# Side-chain replacements in a minibinder for sirohydrochlorin cobaltochelatase

The target, sirohydrochlorin cobaltochelatase from Methanocorpusculaceae: MINPAGKYYSMTKCRILLIGHGSRSGESAEVLEKTASFMQELSDHPIHHAFLEFTAPSVPEALCALKKTDAEELVVVPMLLAKGTHTEKTIPELLGLPAGEKSGSIRFADGRTVPVRCAEPLGADRRIAEILLQRAEDLSA

The starting binder, 71 residues long: NDENEEILAALMQRLKILRDMRDPMIEMVEDAEESGEISEEDAEALKDKIYDEFEKLTRAVQKMMIAVMNQ

Folding the sequences together gives this model.
């Protein structure tokens, strides 16, 4: 259906996979899950999450489920502060991307080849600095 | 294909079973610590060992899943 302005509604069905490290305690899981919930409030794209260690779902489990969806693009976002082995090697390998690549295409369960891209980690960001300063100022209350 | 989907479903169920075995063991250790039956130091060491052993098993299943998905 074309809207009244005559424009064609065509949106790539993108799904976002938020990846966290995981932890032996449940605290890391709660933070990632809550962050994914906040991201979902801000996005029309379905937000999924997975953990690298200890905590369910693992990346292979989440990927297996994602490969059964109608997604036309998969964007992988690491909730990690900086580049390291996880962002540059572990995550791309778990996604089935070619060695050293942070983008490519993967086969979905229905036979489609779907593009996949890994975002950069958080890095330095003024918004992170604002959060950290607020934490310090909270101690002055 | 259908055969790979059946294998992946079984492997995913295996991961769930591993967690269903691990989590009650962790709870038992935590309960023993809370009741005073073991020290905090001993409880932490036991939990570390349980997590490490189950993580080894989990990684083996995950490697099989990755291999099947990449076929």
């Amino acid at each position: 259906m074309i809207n009244p302005a005559g424009k064609y509604y065509s949106m790539t069905k993108c799904r976002i996979l938020l990846i966290g490290h995981g932890s032996r305690s449940g605290e890391s899981a709660e933070v990632l899950e809550k962050t994914a919930s906040f991201m979902q409030e801000l996005s029309d794209h379905p937000i999924h999450h997975a953990f690298l260690e200890f905590t369910a779902p693992s990346v292979p489990e989440a990927l297996c489920a994602l490969k059964k969806t109608d997604a036309e693009e998969l964007v992988v976002v690491p909730m990690l502060l900086a580049k390291g082995t996880h962002t540059e090697k572990t995550i791309p390998e778990l996604l089935g991307l070619p060695a050293g690549e942070k983008s490519g295409s993967i086969r979905f369960a229905d036979g489609r080849t779907v593009p996949v891209r890994c975002a950069e980690p958080l890095g330095a960001d003024r918004r992170i600095a604002e959060i950290l300063l607020q934490r310090a100022e909270d101690l002055s209350a | 294909n259908d055969e790979n989907e059946e294998i992946l479903a079984a492997l995913m169920q295996r991961l769930k079973i591993l967690r269903d075995m691990r989590d009650p063991m962790i709870e038992m250790v935590e309960d023993a610590e809370e009741s005073g039956e073991i020290s905090e130091e001993d409880a932490e060491a036991l939990k570390d060992k349980i997590y490490d052993e189950f993580e080894k098993l989990t990684r083996a299943v995950q490697k099989m899943m990755i291999a099947v998905m990449n076929q």

Two binder helices lie across a site made of loops and helices. The target's loops present R24, E53, F54 and A56, while its helices offer P60, C64 and L94 for nonpolar packing and E61 and K68 for charge pairing.

All structures and binding effects described here come from computation, not measurement. Each trial is compared with the baseline, the best design up to that point. Replacements are always in the binder, and target residues are labelled as such.

## Trial 1: I17->E

The prediction for I17->E is enhanced binding. This helix 1 position makes no stable contact with the target as either isoleucine or glutamate, so the contacts do not explain the gain. Glutamate may simply suit a position facing solvent. E17 enters the baseline.

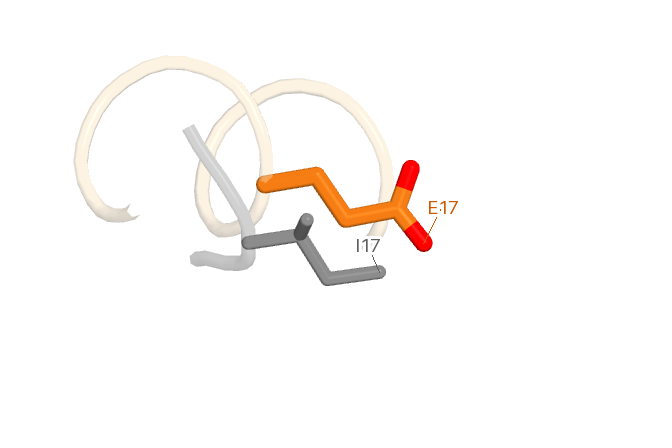
I17->E has no target residue near enough to draw; close-ups show old side chains in gray, new ones in orange and target residues in blue. Dashes in these pictures mark polar contacts in a single prediction; only those that persist from model to model count as bonds in the text.

## Trial 2: M69->K

M69->K seems to diminish predicted affinity sharply. Near the end of helix 2, the methionine rests against target P60, L63, C64 and K67, whereas the lysine variant has no reliable binding pose. A positive charge is probably costly on this largely nonpolar patch, especially beside a target lysine. The baseline keeps M69.

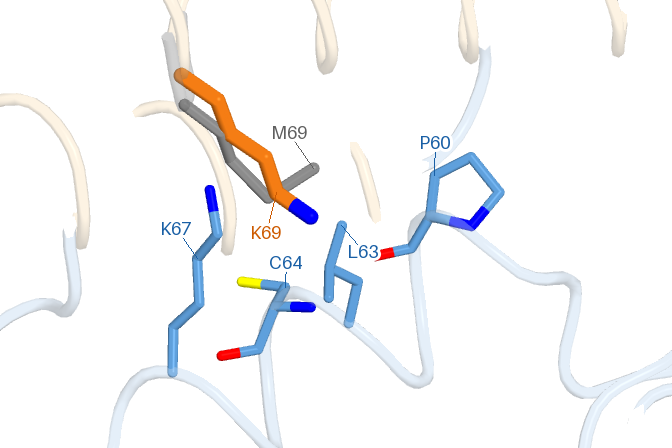
M69->K, laid onto the earlier pose, with target P60, L63, C64 and K67.

## Trial 3: L8->Y

With L8->Y, modelled binding comes out weaker than for the baseline. The helix 1 leucine packs against target C64, but tyrosine only grazes target P60, and the binder shifts. M12 and L15 move onto target P60 as I66 leaves it, L15 loses target E61, and E5 loses its salt bridge to target K68. E55 also approaches the like-charged target E53. The ring appears too bulky for the original fit, and L8 stays.

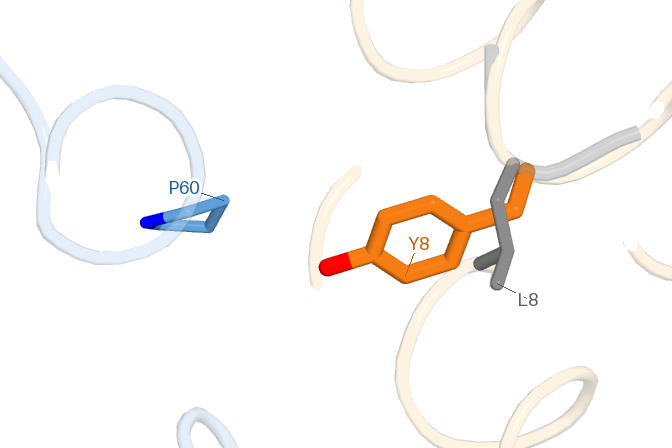
L8->Y near target P60, with the old binder laid onto the new pose.

## Trial 4: Q62->R/I66->Q

The computed effect of Q62->R/I66->Q is a large drop in target engagement. Both original helix 2 residues lie against target P60, and I66 also reaches target L94. The variant cannot be placed with confidence. Putting a charge and an amide over this nonpolar surface may be the problem, although the two effects cannot be separated. Neither replacement is kept.

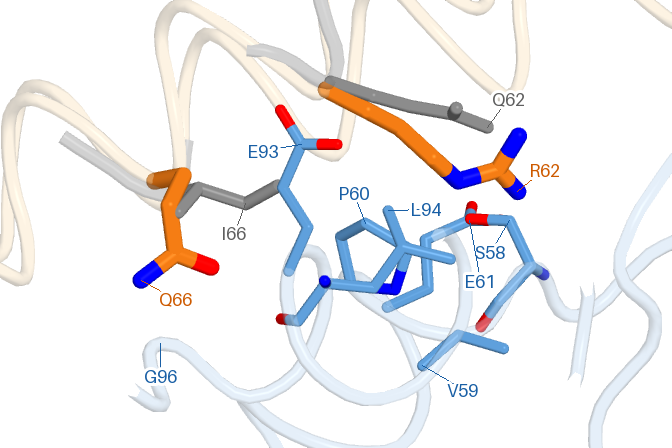
Q62->R/I66->Q, laid onto the earlier pose, with target residues including P60, E93 and L94.

## Trial 5: R19->K/M69->Q

Against the baseline, R19->K/M69->Q likely loses by a wide margin in predicted binding. R19, on helix 1, packs against target A56 and forms a salt bridge with target E61, while M69 covers the patch around target C64. No dependable pose emerges for the variant. Lysine keeps arginine's charge but has less reach, and glutamine is more polar than methionine. Either could be responsible, and both are dropped.

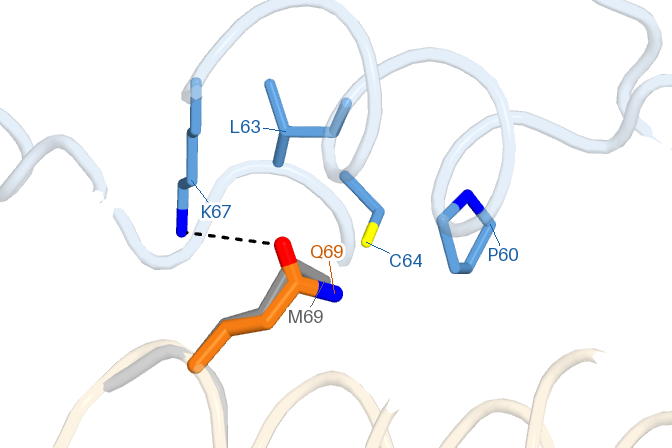
M69->Q with target P60, L63, C64 and K67.

## Trial 6: D52->W

For D52->W, the prediction is essentially unchanged binding. The helix 2 aspartate forms a salt bridge with target R24, and tryptophan makes no lasting contact in its place. This bridge therefore looks dispensable, perhaps because D48 pairs with the same arginine. With nothing gained, D52 remains.

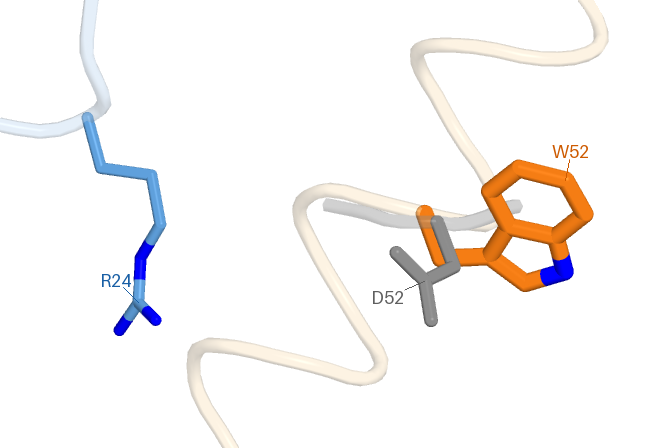
D52->W with target R24.

## Trial 7: E55->L

E55->L appears to lower modelled affinity. The glutamate, midway along helix 2, lies against target F54. Leucine might be expected to suit an aromatic neighbour, but here it finds no stable contact. Y51 also loses its hydrogen bond to the backbone of target R24, and D52 its salt bridge to that residue. This suggests a loosened hold on the loops, and the baseline is unchanged.

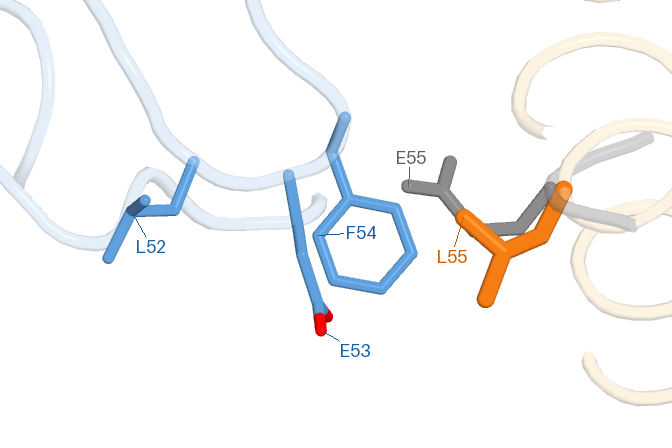
E55->L with target L52, E53 and F54.

## Trial 8: E5->F/L15->V/N70->H

With E5->F/L15->V/N70->H, predicted binding comes out far weaker. In the baseline, E5 pairs with target K68, L15 packs against target E61, and N70 brushes target K67 and G96. The variant has no trustworthy pose. Phenylalanine cannot form the salt bridge, and valine is shorter than leucine and less suited to a helix, but no single cause is isolated. All three are discarded.

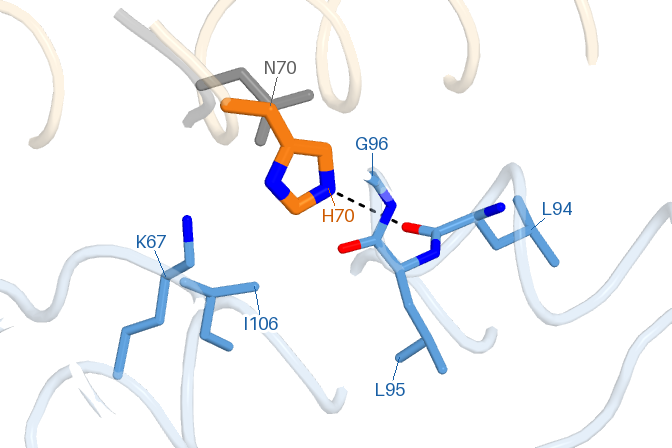
N70->H with target residues including K67, L94 and G96.

## Trial 9: R59->K/Q62->E

R59->K/Q62->E improves computed target engagement. On helix 2, R59 forms a salt bridge with target E53, whereas K59 donates a hydrogen bond to the backbone of target L52. E62 retains the glutamine's packing on target P60 and adds a hydrogen bond to target S58. E55 gains contact with target E53, and M12 loses target C64. The new polar contacts plausibly seat the helix better against the loop, though the credit belongs to the pair. Both are carried forward.

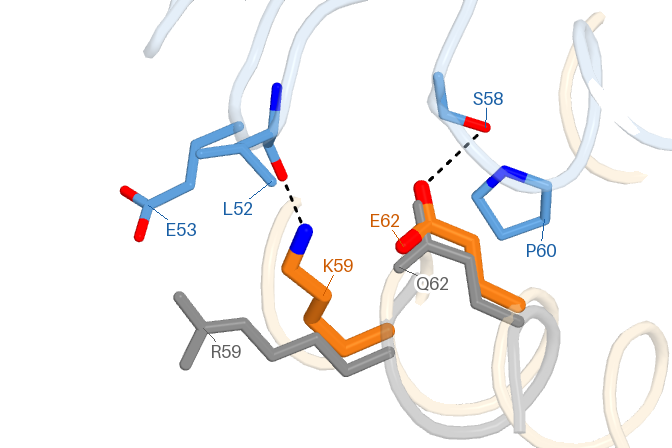
R59->K/Q62->E with target L52, E53, S58 and P60.

## Trial 10: L15->K

Set against the baseline, L15->K is predicted to lose heavily. Leucine packs against target E61, so lysine might seem to offer a salt bridge, yet the variant settles into no credible pose. The position probably needs nonpolar bulk more than another charge, since R19 already pairs with that glutamate. L15 is retained.

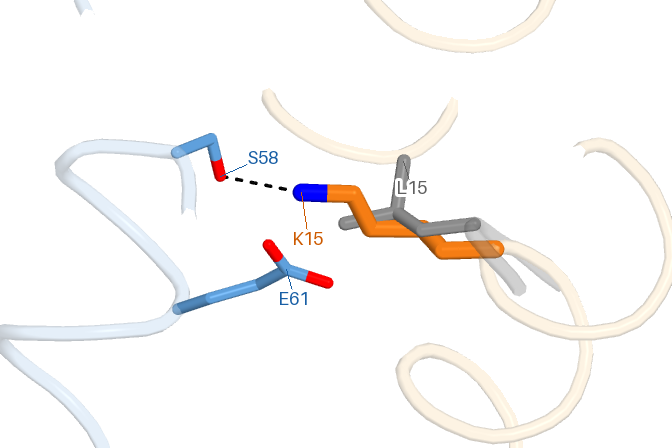
L15->K with target S58 and E61.

## Trial 11: E62->D/M69->K

The prediction for E62->D/M69->K is greatly reduced binding. The baseline has E62 touching target S58 and P60, and M69 on its largely nonpolar patch; the variant's placement is uncertain. M69->K does comparable damage alone in trial 2, so little can be learned about the shorter acid at position 62. Neither is adopted.

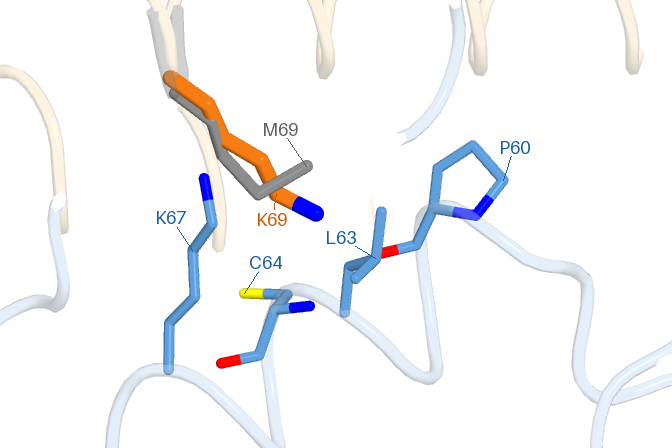
M69->K, laid onto the earlier pose, beside target P60, L63, C64 and K67.

## Trial 12: Y51->I/E62->P

Y51->I/E62->P seems to cut predicted affinity severely. Y51, on helix 2, packs against target R24 and F54 and hydrogen-bonds to the backbone of the former, while E62 engages target S58 and P60. The variant yields no convincing pose. Isoleucine lacks tyrosine's ring and hydroxyl, and proline tends to break a helix, so either could account for the loss. The baseline stands.

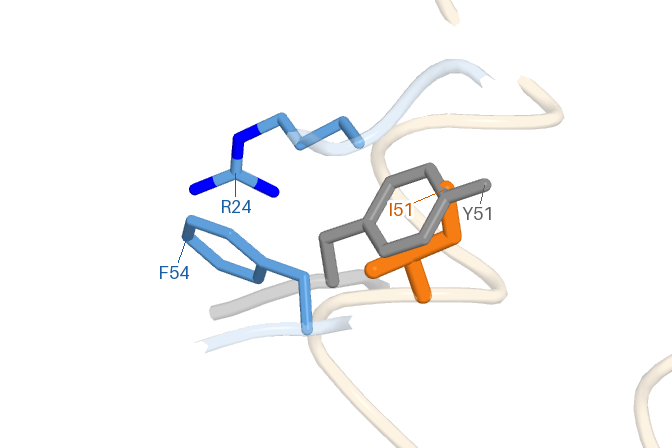
Y51->I with target R24 and F54.

## Trial 13: L15->A/D48->K/E55->Q

With L15->A/D48->K/E55->Q, computed binding comes out weaker. Alanine scarcely reaches target E61, and K48 puts a positive charge beside target R24 where aspartate forms a salt bridge. Q55 stays against target F54 but trades a hydrogen bond to its backbone for one to target E53. Elsewhere, M12, K59 and M65 gain contacts with target C64, E53 and E61, respectively. Repulsion and reduced packing may outweigh these gains, and the set is rejected.

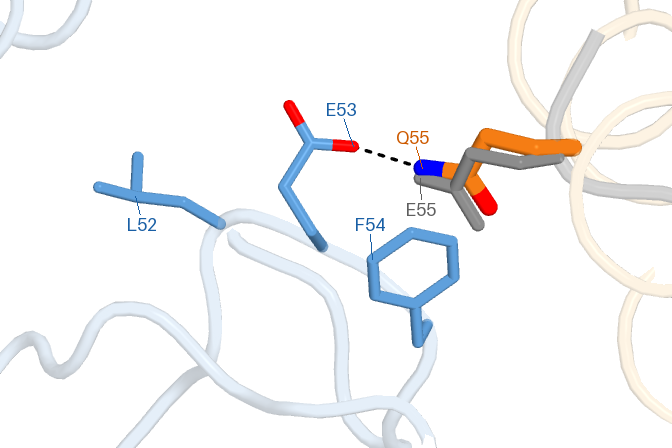
E55->Q with target L52, E53 and F54.

## Trial 14: M12->I/K63->Y/I66->V

The modelled effect of M12->I/K63->Y/I66->V is improved target engagement. On helix 2, K63 has no stable partner, but Y63 packs against target E93 and L94 and hydrogen-bonds to the glutamate. The smaller V66 keeps target L94 while releasing target P60, and position 12 switches from target E61 to C64. E62 loses its hydrogen bond to target S58. The added tyrosine contacts are an attractive explanation, though Y63 is not tested alone. All three join the baseline.

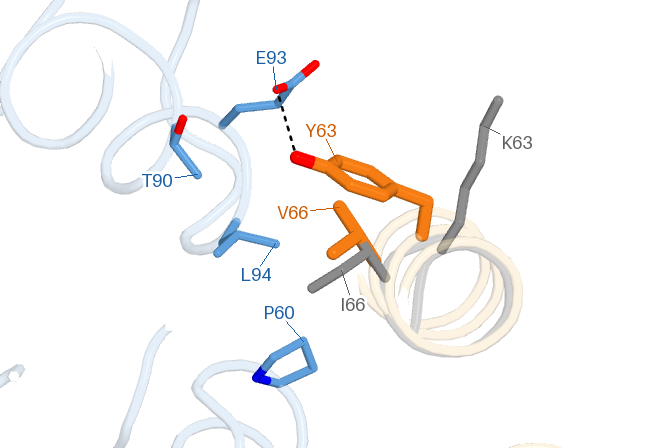
K63->Y/I66->V with target P60, T90, E93 and L94.

## Trial 15: K59->I/N70->L

Against the baseline, K59->I/N70->L likely loses substantially in modelled binding. Isoleucine cannot make the lysine's hydrogen bond to the backbone of target L52 and finds no other lasting contact. At the binder's tip, L70 packs against target G96, which asparagine only skims. That extra packing appears to be poor compensation for a polar anchor, although the effects are not separated. Both are set aside.

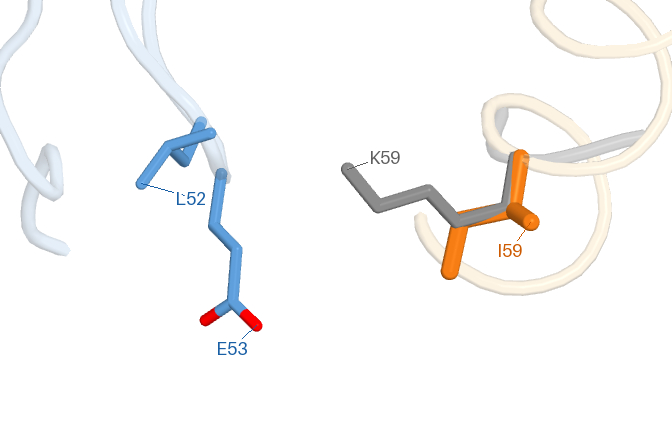
K59->I with target L52 and E53.

## Trial 16: L15->N/M65->F

For L15->N/M65->F, the prediction is much weaker binding. Asparagine gives up the leucine's contact with target E61, while F65 rests on target P60 as methionine does. I12 gains target P60 and E61, and V66 gains target E93. However, E5 loses target K68, E62 loses target S58, and M69 loses target P60. A gap at position 15 or crowding at 65 could drive this rearrangement, and neither replacement is kept.

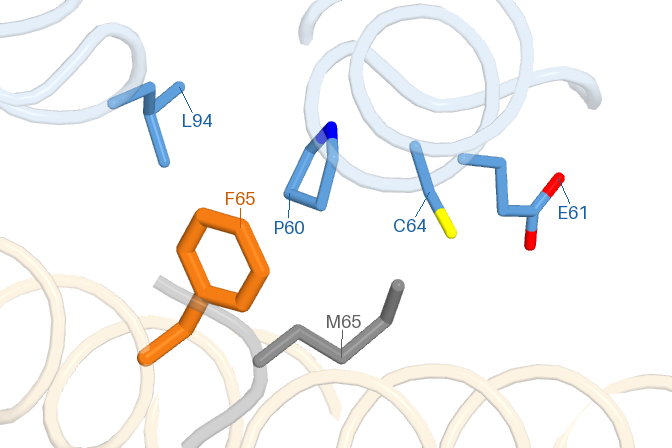
M65->F with target P60, E61, C64 and L94.

## Trial 17: P24->A/E55->L

P24->A/E55->L appears to raise predicted affinity. Position 24 has no stable target contact before or after, but alanine may regularize helix 1. L55 preserves the glutamate's packing against target E53 and F54, without its hydrogen bond to the latter's backbone, and M65 gains target E61.

Leucine also removes a negative charge near target E53, yet the same replacement is unfavourable in trial 7. The intervening changes may position it better, or A24 may supply the benefit. Both are carried forward.

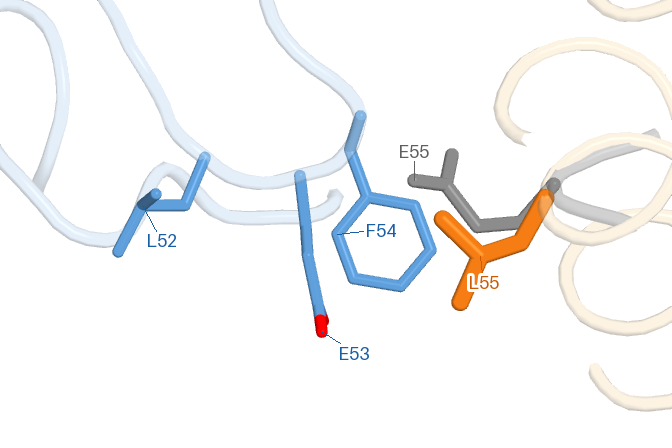
E55->L with target L52, E53 and F54.

## Trial 18: E6->R/E27->K/F54->H

With E6->R/E27->K/F54->H, predicted binding comes out about equal to the baseline. The two charge reversals on helix 1 involve no stable target contacts. Binder F54 has none either, and its histidine replacement only grazes target F54. M65 loses target E61. These peripheral positions seem tolerant, and the baseline is retained.

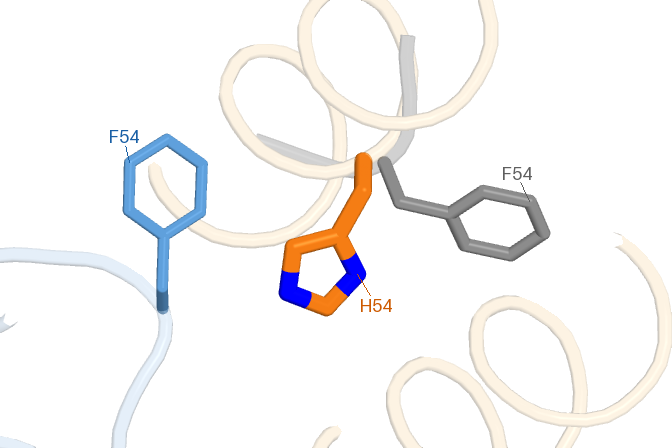
Binder F54->H beside target F54.

## The final design

The best design is that of trial 17, which carries M12->I/I17->E/P24->A/E55->L/R59->K/Q62->E/K63->Y/I66->V. It is predicted to bind far better than the starting design, with a confidently modelled interface.

Its sequence is: NDENEEILAALIQRLKELRDMRDAMIEMVEDAEESGEISEEDAEALKDKIYDEFLKLTKAVEYMMVAVMNQ

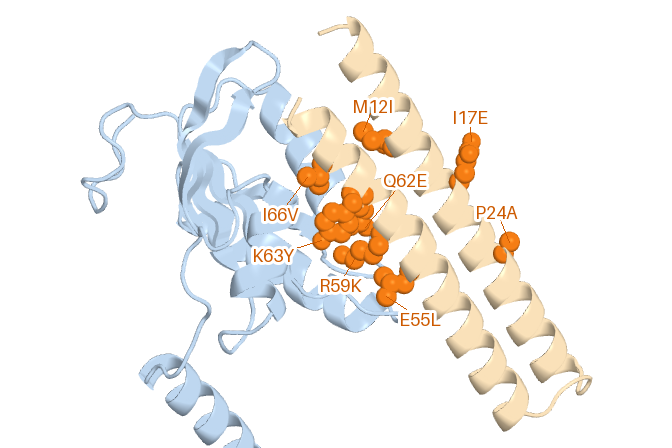
The final complex, with the target in pale blue, the binder in pale orange and side chains that differ from the start as orange spheres.

## What the target wants from a binder

The predictions favour medium-sized nonpolar side chains against the target helix bearing P60, E61 and C64. Single replacements give the clearest support, for leucine at binder positions 8 and 15 and methionine at 69. M65 adds packing on the same helix. V66 and Y63 extend the interface to target L94, with the tyrosine also hydrogen-bonding to target E93.

Around this core, the favoured design matches charges: E5 with target K68, R19 with target E61, and D48 and D52 with target R24, although D52 appears expendable. Along the loop, R22 and K59 donate hydrogen bonds to the backbone of target F54 and L52. Y51 and L55 cover target F54, and E62 lies against target S58 and P60. Support for K59, E62, Y63, V66 and L55 comes only from combined replacements, and the value of L55 may depend on its surroundings.

The predictions argue most directly against lysine at 15 or 69 and a bulky tyrosine at 8. More tentatively, they discourage short side chains at 15, a positive charge at 48, a nonpolar residue at 59, proline at 62 and a polar residue at 66.